The antibody covers a helical, largely acidic face of a histidine kinase from Devosiaceae, whose sequence here may be just one domain of the protein.

Target: MKPVTLPHPLYVQARGHLEQAIAVLSREPDAAPLIRLLDEAIDIAIELAHLPPSDITILRLTPSDEVRDKTGQE

Starting Fv: VH: QVHLQQSGAELMKPGASVKISCKATGYTSTRGIIEWVKQRPGHGLEWLGEININLGIAHYNEKFKGKATFTTDTSSNTAYMQLSSLTSEDSAVYYCSRLLLFYGTDYWGQGTSVTVSS VL: DIVMTQATPSIPVTPGESVSISCRSNKSFLKLLESMSIYWFLQRPGQSPRLLIFRISKRASGVPDRFSGSGSGTAFTLRISRVEAADVGIYFCLQTYRLPLTFGAGTKLELK

Folding the sequences together gives this model.
Amino acid sequence: MKPVTLPHPLYVQARGHLEQAIAVLSREPDAAPLIRLLDEAIDIAIELAHLPPSDITILRLTPSDEVRDKTGQE
Amino acid sequence: QVHLQQSGAELMKPGASVKISCKATGYTSTRGIIEWVKQRPGHGLEWLGEININLGIAHYNEKFKGKATFTTDTSSNTAYMQLSSLTSEDSAVYYCSRLLLFYGTDYWGQGTSVTVSS
Amino acid sequence: DIVMTQATPSIPVTPGESVSISCRSNKSFLKLLESMSIYWFLQRPGQSPRLLIFRISKRASGVPDRFSGSGSGTAFTLRISRVEAADVGIYFCLQTYRLPLTFGAGTKLELK
Repeated sequence: MKPVTLPHPLYVQARGHLEQAIAVLSREPDAAPLIRLLDEAIDIAIELAHLPPSDITILRLTPSDEVRDKTGQE
Repeated sequence: QVHLQQSGAELMKPGASVKISCKATGYTSTRGIIEWVKQRPGHGLEWLGEININLGIAHYNEKFKGKATFTTDTSSNTAYMQLSSLTSEDSAVYYCSRLLLFYGTDYWGQGTSVTVSS
Repeated sequence: DIVMTQATPSIPVTPGESVSISCRSNKSFLKLLESMSIYWFLQRPGQSPRLLIFRISKRASGVPDRFSGSGSGTAFTLRISRVEAADVGIYFCLQTYRLPLTFGAGTKLELK
């Protein structure tokens, strides 16, 4: 059995918001194309939540004074 | 990789009901919209409706409202369709599918043949 | 309901010929949504349907480049150049702009 990887928490949270949007929109008959896009976005979020860690962080060995903004690289 | 496995063929009498299952498997969840499609010889493909496995929200083609009823079991990632008050018009192959049409991927069950005879 | 009409139920072909399959809607689509509304499927004998063309003109994975889709407004076309024996089957268009989802009646491609 392969080791179980815990899903990345930001994608888990994002999935919840996308599901809420679908539930709200489901009362609107004209929303079908948007609901379909949101359903596919959830599928992508699930895939991304289970990706193995990126190798890029291994390449950053030098400390930095960077402002914590998008990546948290410090 | 996603796989949709449908329940087996059904030979039914008029007036009966039948319940078809569609189990989704794969490493990534398929807990989204599952489409139900009917195919009779010479009649092409008819959309019966859809249900979101995770949310339980269904939309029915009005033509089949009252004929088809969709349910789900989220814990087993399975969608169900019940056909009621069967007639010969219900004799068909029924497909479940997951259509990820924006990014161009589709998954289909193998089809479930329903035959209604006296 | 949006009605998708495939006027030609069957097209006999000789291998190597090119063929076009037509699909028309009875209603136009909002411009922003048009390219997300039209799809083509192939169903080979004894098999489930399979996506060929998505979003009017994009080929699904594994679909040869001799298949192409085009169209706008209410008229859409699937074109198959250099038809092969493996292309035999029924071709359906599908609209996803509004519920209920509706397929064209299908166009059967068969070898002469």

Nothing was measured in a lab: the structures and the effect of every change come from a prediction model. Antibody residues are marked HC (heavy chain) or LC (light chain) and numbered sequentially along each chain. Unmarked residues are the target's.

At the start, CDR-H3 lies over Glu40, Asp43 and Ile44, CDR-H1 reaches Asp39 and Glu47, and CDR-H2 covers the stretch from Glu19 to Ser26. HC Glu35 and HC Glu50 pair with Arg36, while the light chain meets Asp30, Ala32, Pro33 and Leu37.

The first step, HC S29T + HC I33R + HC L100F + HC Y103W, gives a poorer predicted binder. HC Ile33 had rested on Asp39, HC Leu100 on Glu40 and Asp43, and HC Tyr103 on Glu40 and Ile44. Three larger side chains may crowd this patch, but the model cannot place the variant reliably, so the cause is uncertain.

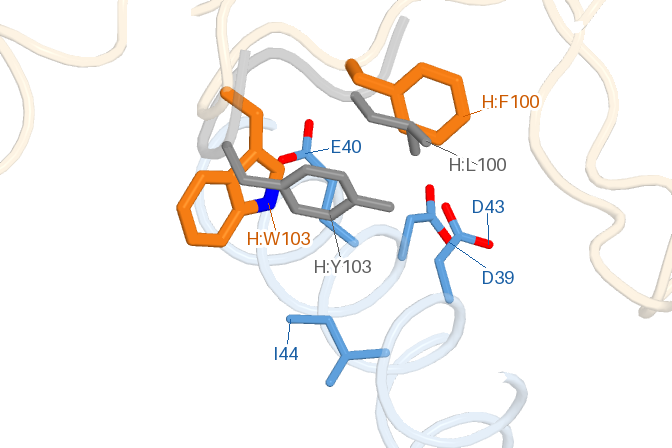
HC Y103W and HC L100F near Asp39, Glu40, Asp43 and Ile44, with old side chains gray, new ones orange and target residues blue. Each close-up shows one of several predicted models, with close polar atoms joined by dashes; the text counts only contacts that most of the models share.

HC L100P + HC Y103N ranks lower than the starting design, again without a dependable pose. Proline constrains the CDR-H3 backbone, and asparagine offers Ile44 little nonpolar surface. Either could unsettle a loop that binds Glu40 through its main chain.

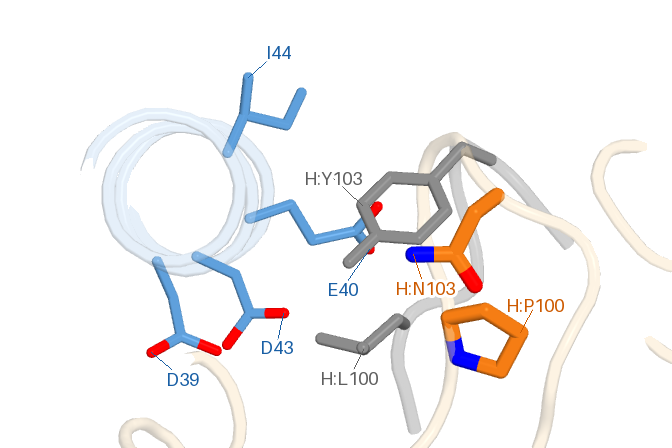
HC Y103N and HC L100P laid onto the earlier pose, with Asp39, Glu40, Asp43 and Ile44.

HC S29E + HC Y103L brings a predicted gain. In CDR-H1, HC Ser29 only grazed Asp43 and Ile46, whereas the glutamate forms a salt bridge with Arg15 and leans on Ile46. HC Leu103 gives up the tyrosine's hydrogen bond to Asp43 but keeps the backbone bond to Glu40 and the packing against Glu40 and Ile44. HC Arg31 also gains a salt bridge to Asp39. The new charge pairs plausibly help, and both mutations are carried forward.

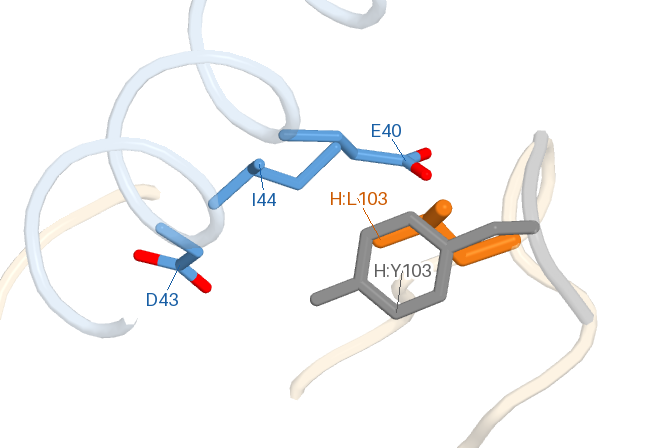
HC Y103L beside Glu40, Asp43 and Ile44.

With HC N54T + HC L100N + LC M36Y + LC L101Q, predicted binding is much weaker. HC Asn54 had hydrogen-bonded to Glu19, HC Leu100 had covered Glu40, and LC Met36 had lain against Pro33 and Leu37. LC Leu101 was only at the fringe of Arg36. No trustworthy complex emerges to show which change matters.

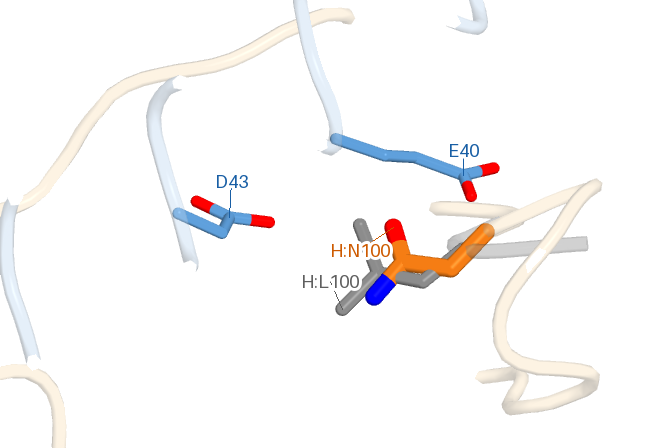
HC L100N beside Glu40 and Asp43.

HC R98T + LC M36R produces a large predicted loss. HC Arg98 bridged Asp39 and Asp43, which a short, neutral threonine cannot do, and the light-chain mutation puts a charge where methionine met nonpolar Pro33 and Leu37. Both look unfavorable, though the variant's placement is too uncertain to confirm either.

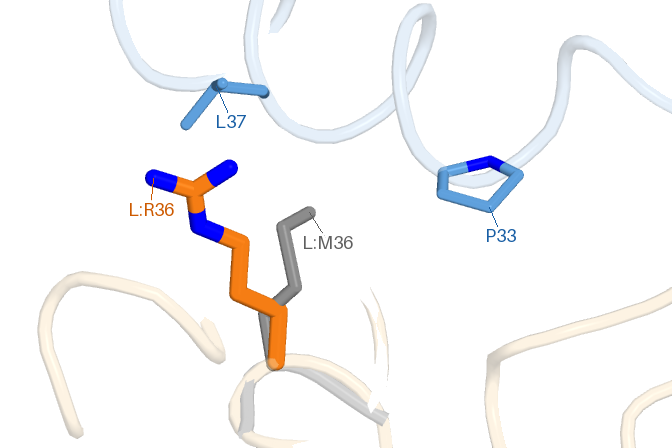
LC M36R laid onto the earlier pose, with Pro33 and Leu37.

HC Y27H + HC I33N + HC I57D + HC L103F ranks far lower, with no settled binding mode. HC Tyr27 had no lasting contact, but HC Ile33 lay on Asp39, HC Ile57 on Ala23 and Ser26, and HC Leu103 on Glu40 and Ile44. Making both isoleucines polar probably costs packing, and the aspartate adds negative charge against an acidic target.

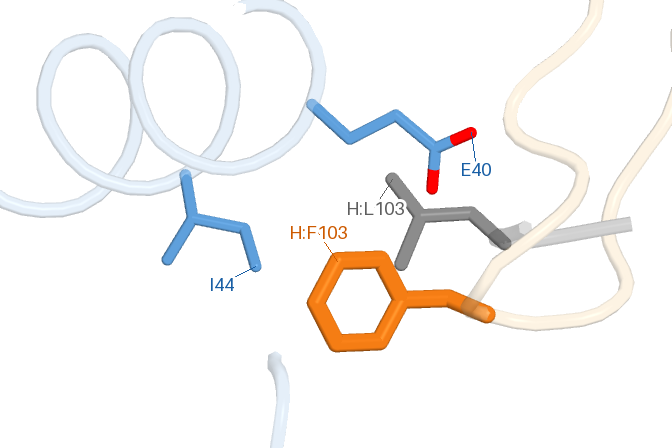
HC L103F beside Glu40 and Ile44.

The modelled interaction gets stronger with HC T28W + HC F102I. The tryptophan keeps the threonine's contacts with Ile46, Glu47 and His50 and reaches Lys2 as well. HC Phe102 packed only against Leu37, while isoleucine fits against Arg36, Leu37 and Glu40 and retains the backbone bond to Glu40. The backbone of HC Leu99 now bonds to Arg36 too, suggesting a better seated CDR-H3. Both mutations stay.

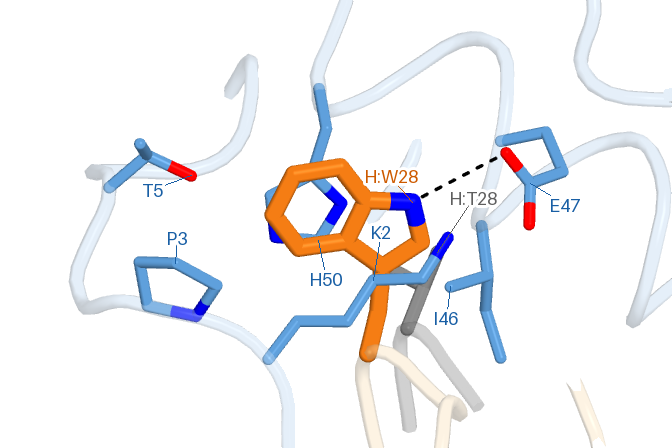
HC T28W, with the old binder laid onto the new pose, among Lys2, Pro3, Thr5, Ile46, Glu47 and His50.

HC L103H + LC R98N is a poorer predicted binder than the best design so far. The histidine preserves the leucine's contacts and adds a hydrogen bond to Glu40. In CDR-L3, however, LC Arg98 had paired with Asp30, and the asparagine finds no steady partner. That missing salt bridge is the likelier cause.

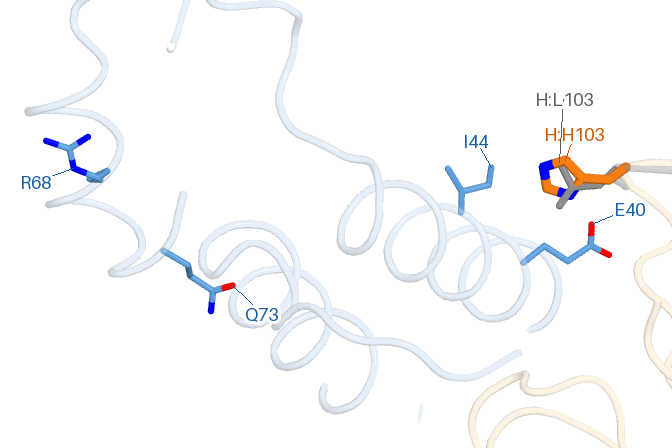
HC L103H with Glu40, Ile44, Arg68 and Gln73.

HC L103E + LC L99F gives a predicted loss. The glutamate drops the leucine's packing and sits close to Glu40 and Asp43, where repulsion is expected. The phenylalanine extends the contact of LC Leu99 from Ala32 to Pro29 and Ile35, but apparently cannot compensate. HC Arg31 also loses a salt bridge to Glu19.

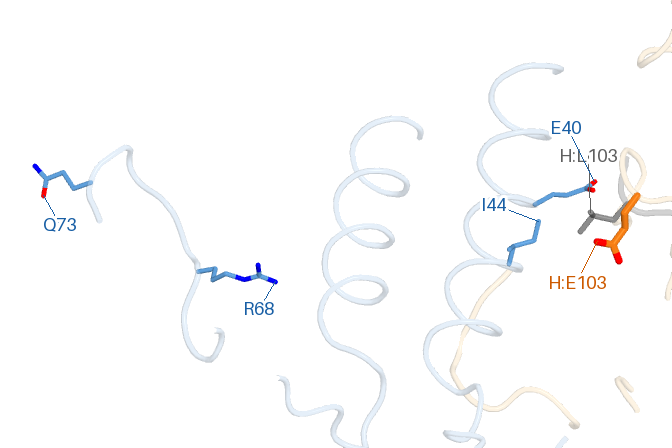
HC L103E with Glu40, Ile44, Arg68 and Gln73.

HC W28H + HC I53L + HC L101I + LC T96S ranks higher. The histidine stays against Ile46 and His50 but lets go of Lys2 and Glu47. HC Ile101 keeps the leucine's backbone bond to Glu40 and adds packing against Arg36. HC position 53 remains off the interface, and LC position 96 still just brushes Pro33 and Arg36. The added Arg36 contact may help, but the contacts do not clearly explain the gain. All four mutations join the best design so far.

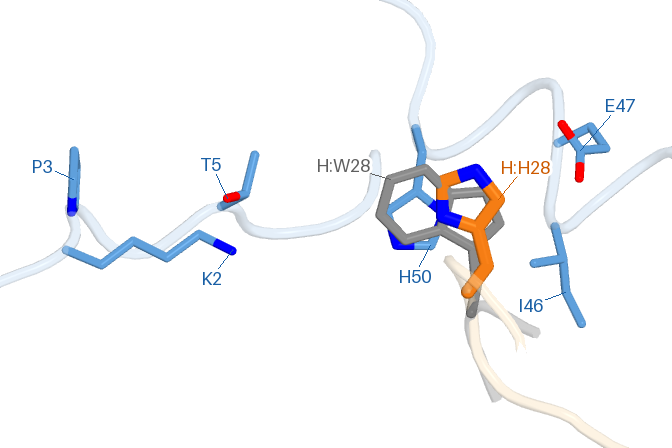
HC W28H among Lys2, Pro3, Thr5, Ile46, Glu47 and His50.

Predicted binding is much weaker after HC H28T + HC E29L + HC R31V + HC I102F. HC Arg31 had salt bridges to Glu19, Asp39 and Asp43 and lay along Ile42 and Ile46, and valine keeps none of this. HC Leu29 touches Arg15 but cannot pair with its charge, HC Thr28 trades packing for a hydrogen bond to His50, and HC Phe102 packs only on Leu37. Stripping the charges from CDR-H1 is probably a substantial part of the cost.

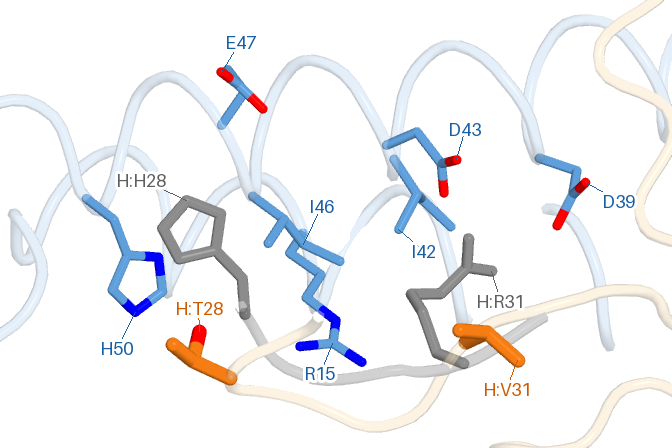
HC R31V and HC H28T with Arg15, Asp39, Ile42, Asp43, Ile46, Glu47 and His50.

HC R31G + HC I102F + LC S96A + LC L99K also gives a large predicted loss. Glycine abandons the arginine's network, and the phenylalanine again fails to pack against Arg36 and Glu40. The light-chain contacts change little, with the lysine still on Ala32, so the heavy-chain mutations are the stronger suspects.

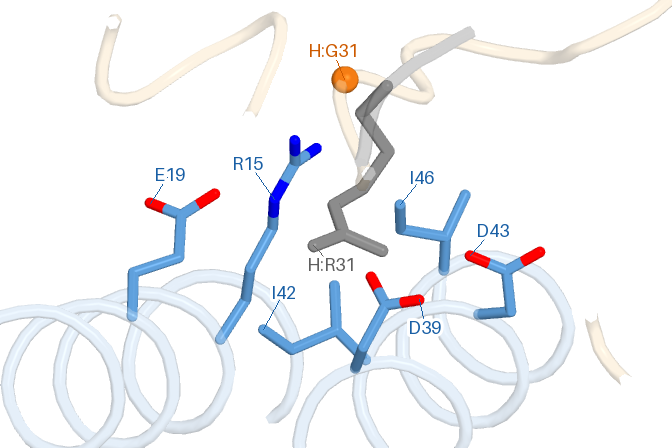
HC R31G with Arg15, Glu19, Asp39, Ile42, Asp43 and Ile46.

HC H28T + HC I102F, which restores two starting residues, ranks far lower. The threonine still packs against Ile46 and His50, as the histidine did. The phenylalanine loses the isoleucine's packing on Arg36 and Glu40, and the HC Leu99 backbone bond to Arg36 disappears. This points toward a better fit for isoleucine at HC 102, although the threonine may share responsibility.

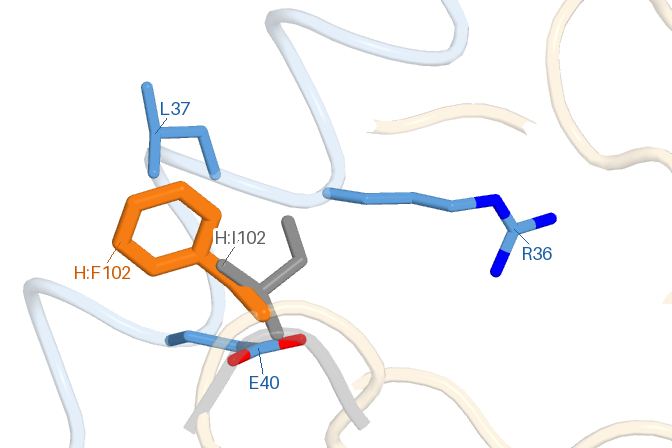
HC I102F beside Arg36, Leu37 and Glu40.

The modelled interaction gets much weaker with HC H28T + HC L103N. This time the threonine makes no steady contact where histidine covered Ile46 and His50. The asparagine keeps the backbone bond to Glu40 but loses the leucine's packing on Glu40 and Ile44, which suggests that the bond needs side-chain support.

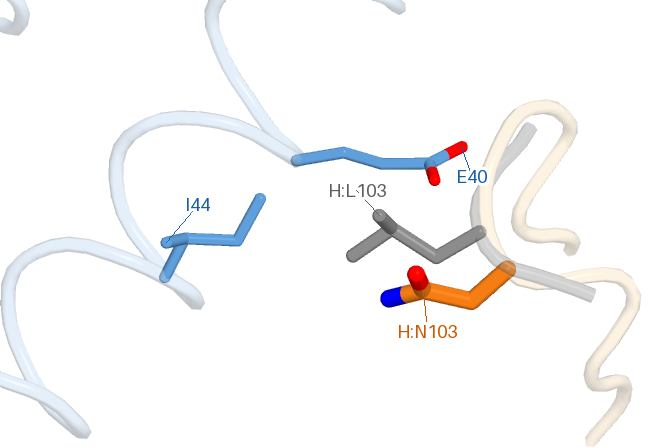
HC L103N beside Glu40 and Ile44.

HC I33L + HC L100G makes a far poorer predicted binder. HC Leu33 still rests on Asp39 and even adds a backbone bond, but glycine scarcely reaches Glu40, which HC Leu100 had covered. The contacts of HC Leu99 and HC Ile102 with Arg36 go, as does the salt bridge from LC Arg98 to Asp30. A more flexible CDR-H3 could account for such widespread changes.

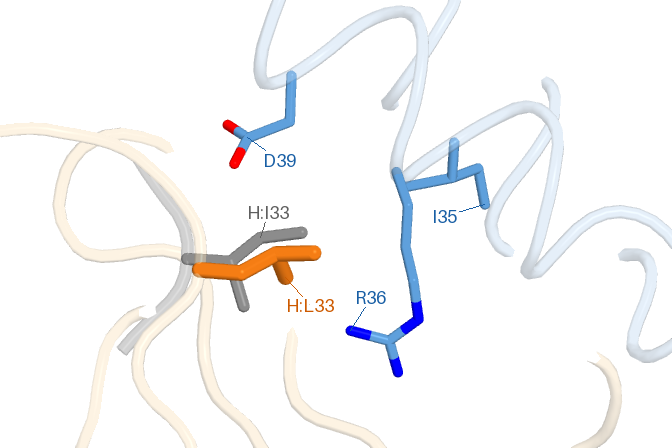
HC I33L beside Ile35, Arg36 and Asp39.

HC H28N + LC R98Y brings a large predicted loss. The asparagine only skims Ile46 where histidine packed against both Ile46 and His50, and the tyrosine replaces the Asp30 salt bridge with no lasting contact. HC Ile101 also slips off Arg36. Losing a hold at both ends of the site is a plausible explanation.

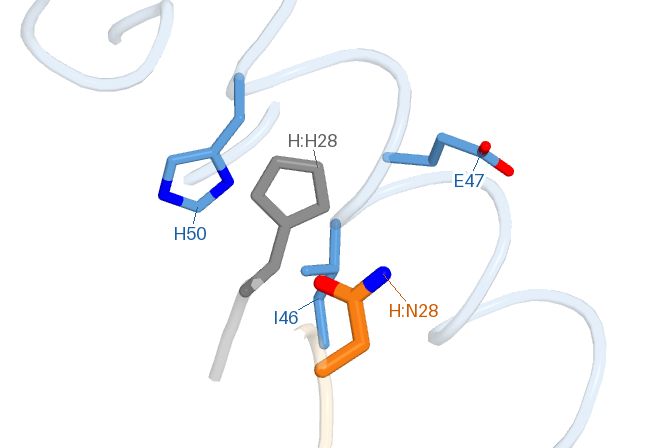
HC H28N beside Ile46, Glu47 and His50.

The best design overall is the one from step 10, which ranks far higher than the start and has a confidently predicted interface. It carries HC T28H + HC S29E + HC I53L + HC L101I + HC F102I + HC Y103L + LC T96S.

Final Fv: VH: QVHLQQSGAELMKPGASVKISCKATGYHETRGIIEWVKQRPGHGLEWLGEINLNLGIAHYNEKFKGKATFTTDTSSNTAYMQLSSLTSEDSAVYYCSRLLIILGTDYWGQGTSVTVSS VL: DIVMTQATPSIPVTPGESVSISCRSNKSFLKLLESMSIYWFLQRPGQSPRLLIFRISKRASGVPDRFSGSGSGTAFTLRISRVEAADVGIYFCLQSYRLPLTFGAGTKLELK

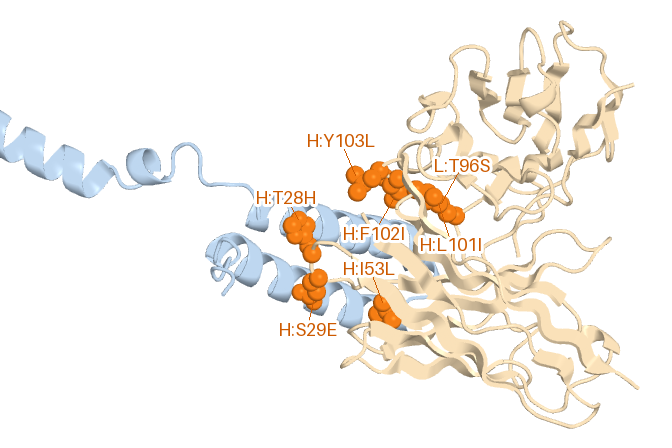
The final complex, with the target pale blue, the binder pale orange and side chains that differ from the start as orange spheres.

Every step changed several residues, so the preferences at single positions are inferences. The predictions favor an aliphatic CDR-H3 over Arg36, Leu37, Glu40 and Ile44, with leucine at HC 100 and 103, isoleucine at HC 101 and 102, and backbone hydrogen bonds to Glu40 and Arg36. Around this core they favor matched charges: HC Arg31 and HC Arg98 on Asp39 and Asp43, LC Arg98 on Asp30, and HC Glu29 on Arg15. HC Glu35 and HC Glu50, which pair with Arg36, were never varied. At the edge, Ile46 and His50 appear to suit a ring at HC 28, with histidine in the best design.

The predictions argue against removing those arginines, placing an acid at HC 103 beside Glu40 and Asp43, or returning to phenylalanine at HC 102. They also disfavor glycine, proline or small polar residues where the CDR-H3 leucines pack against the helix.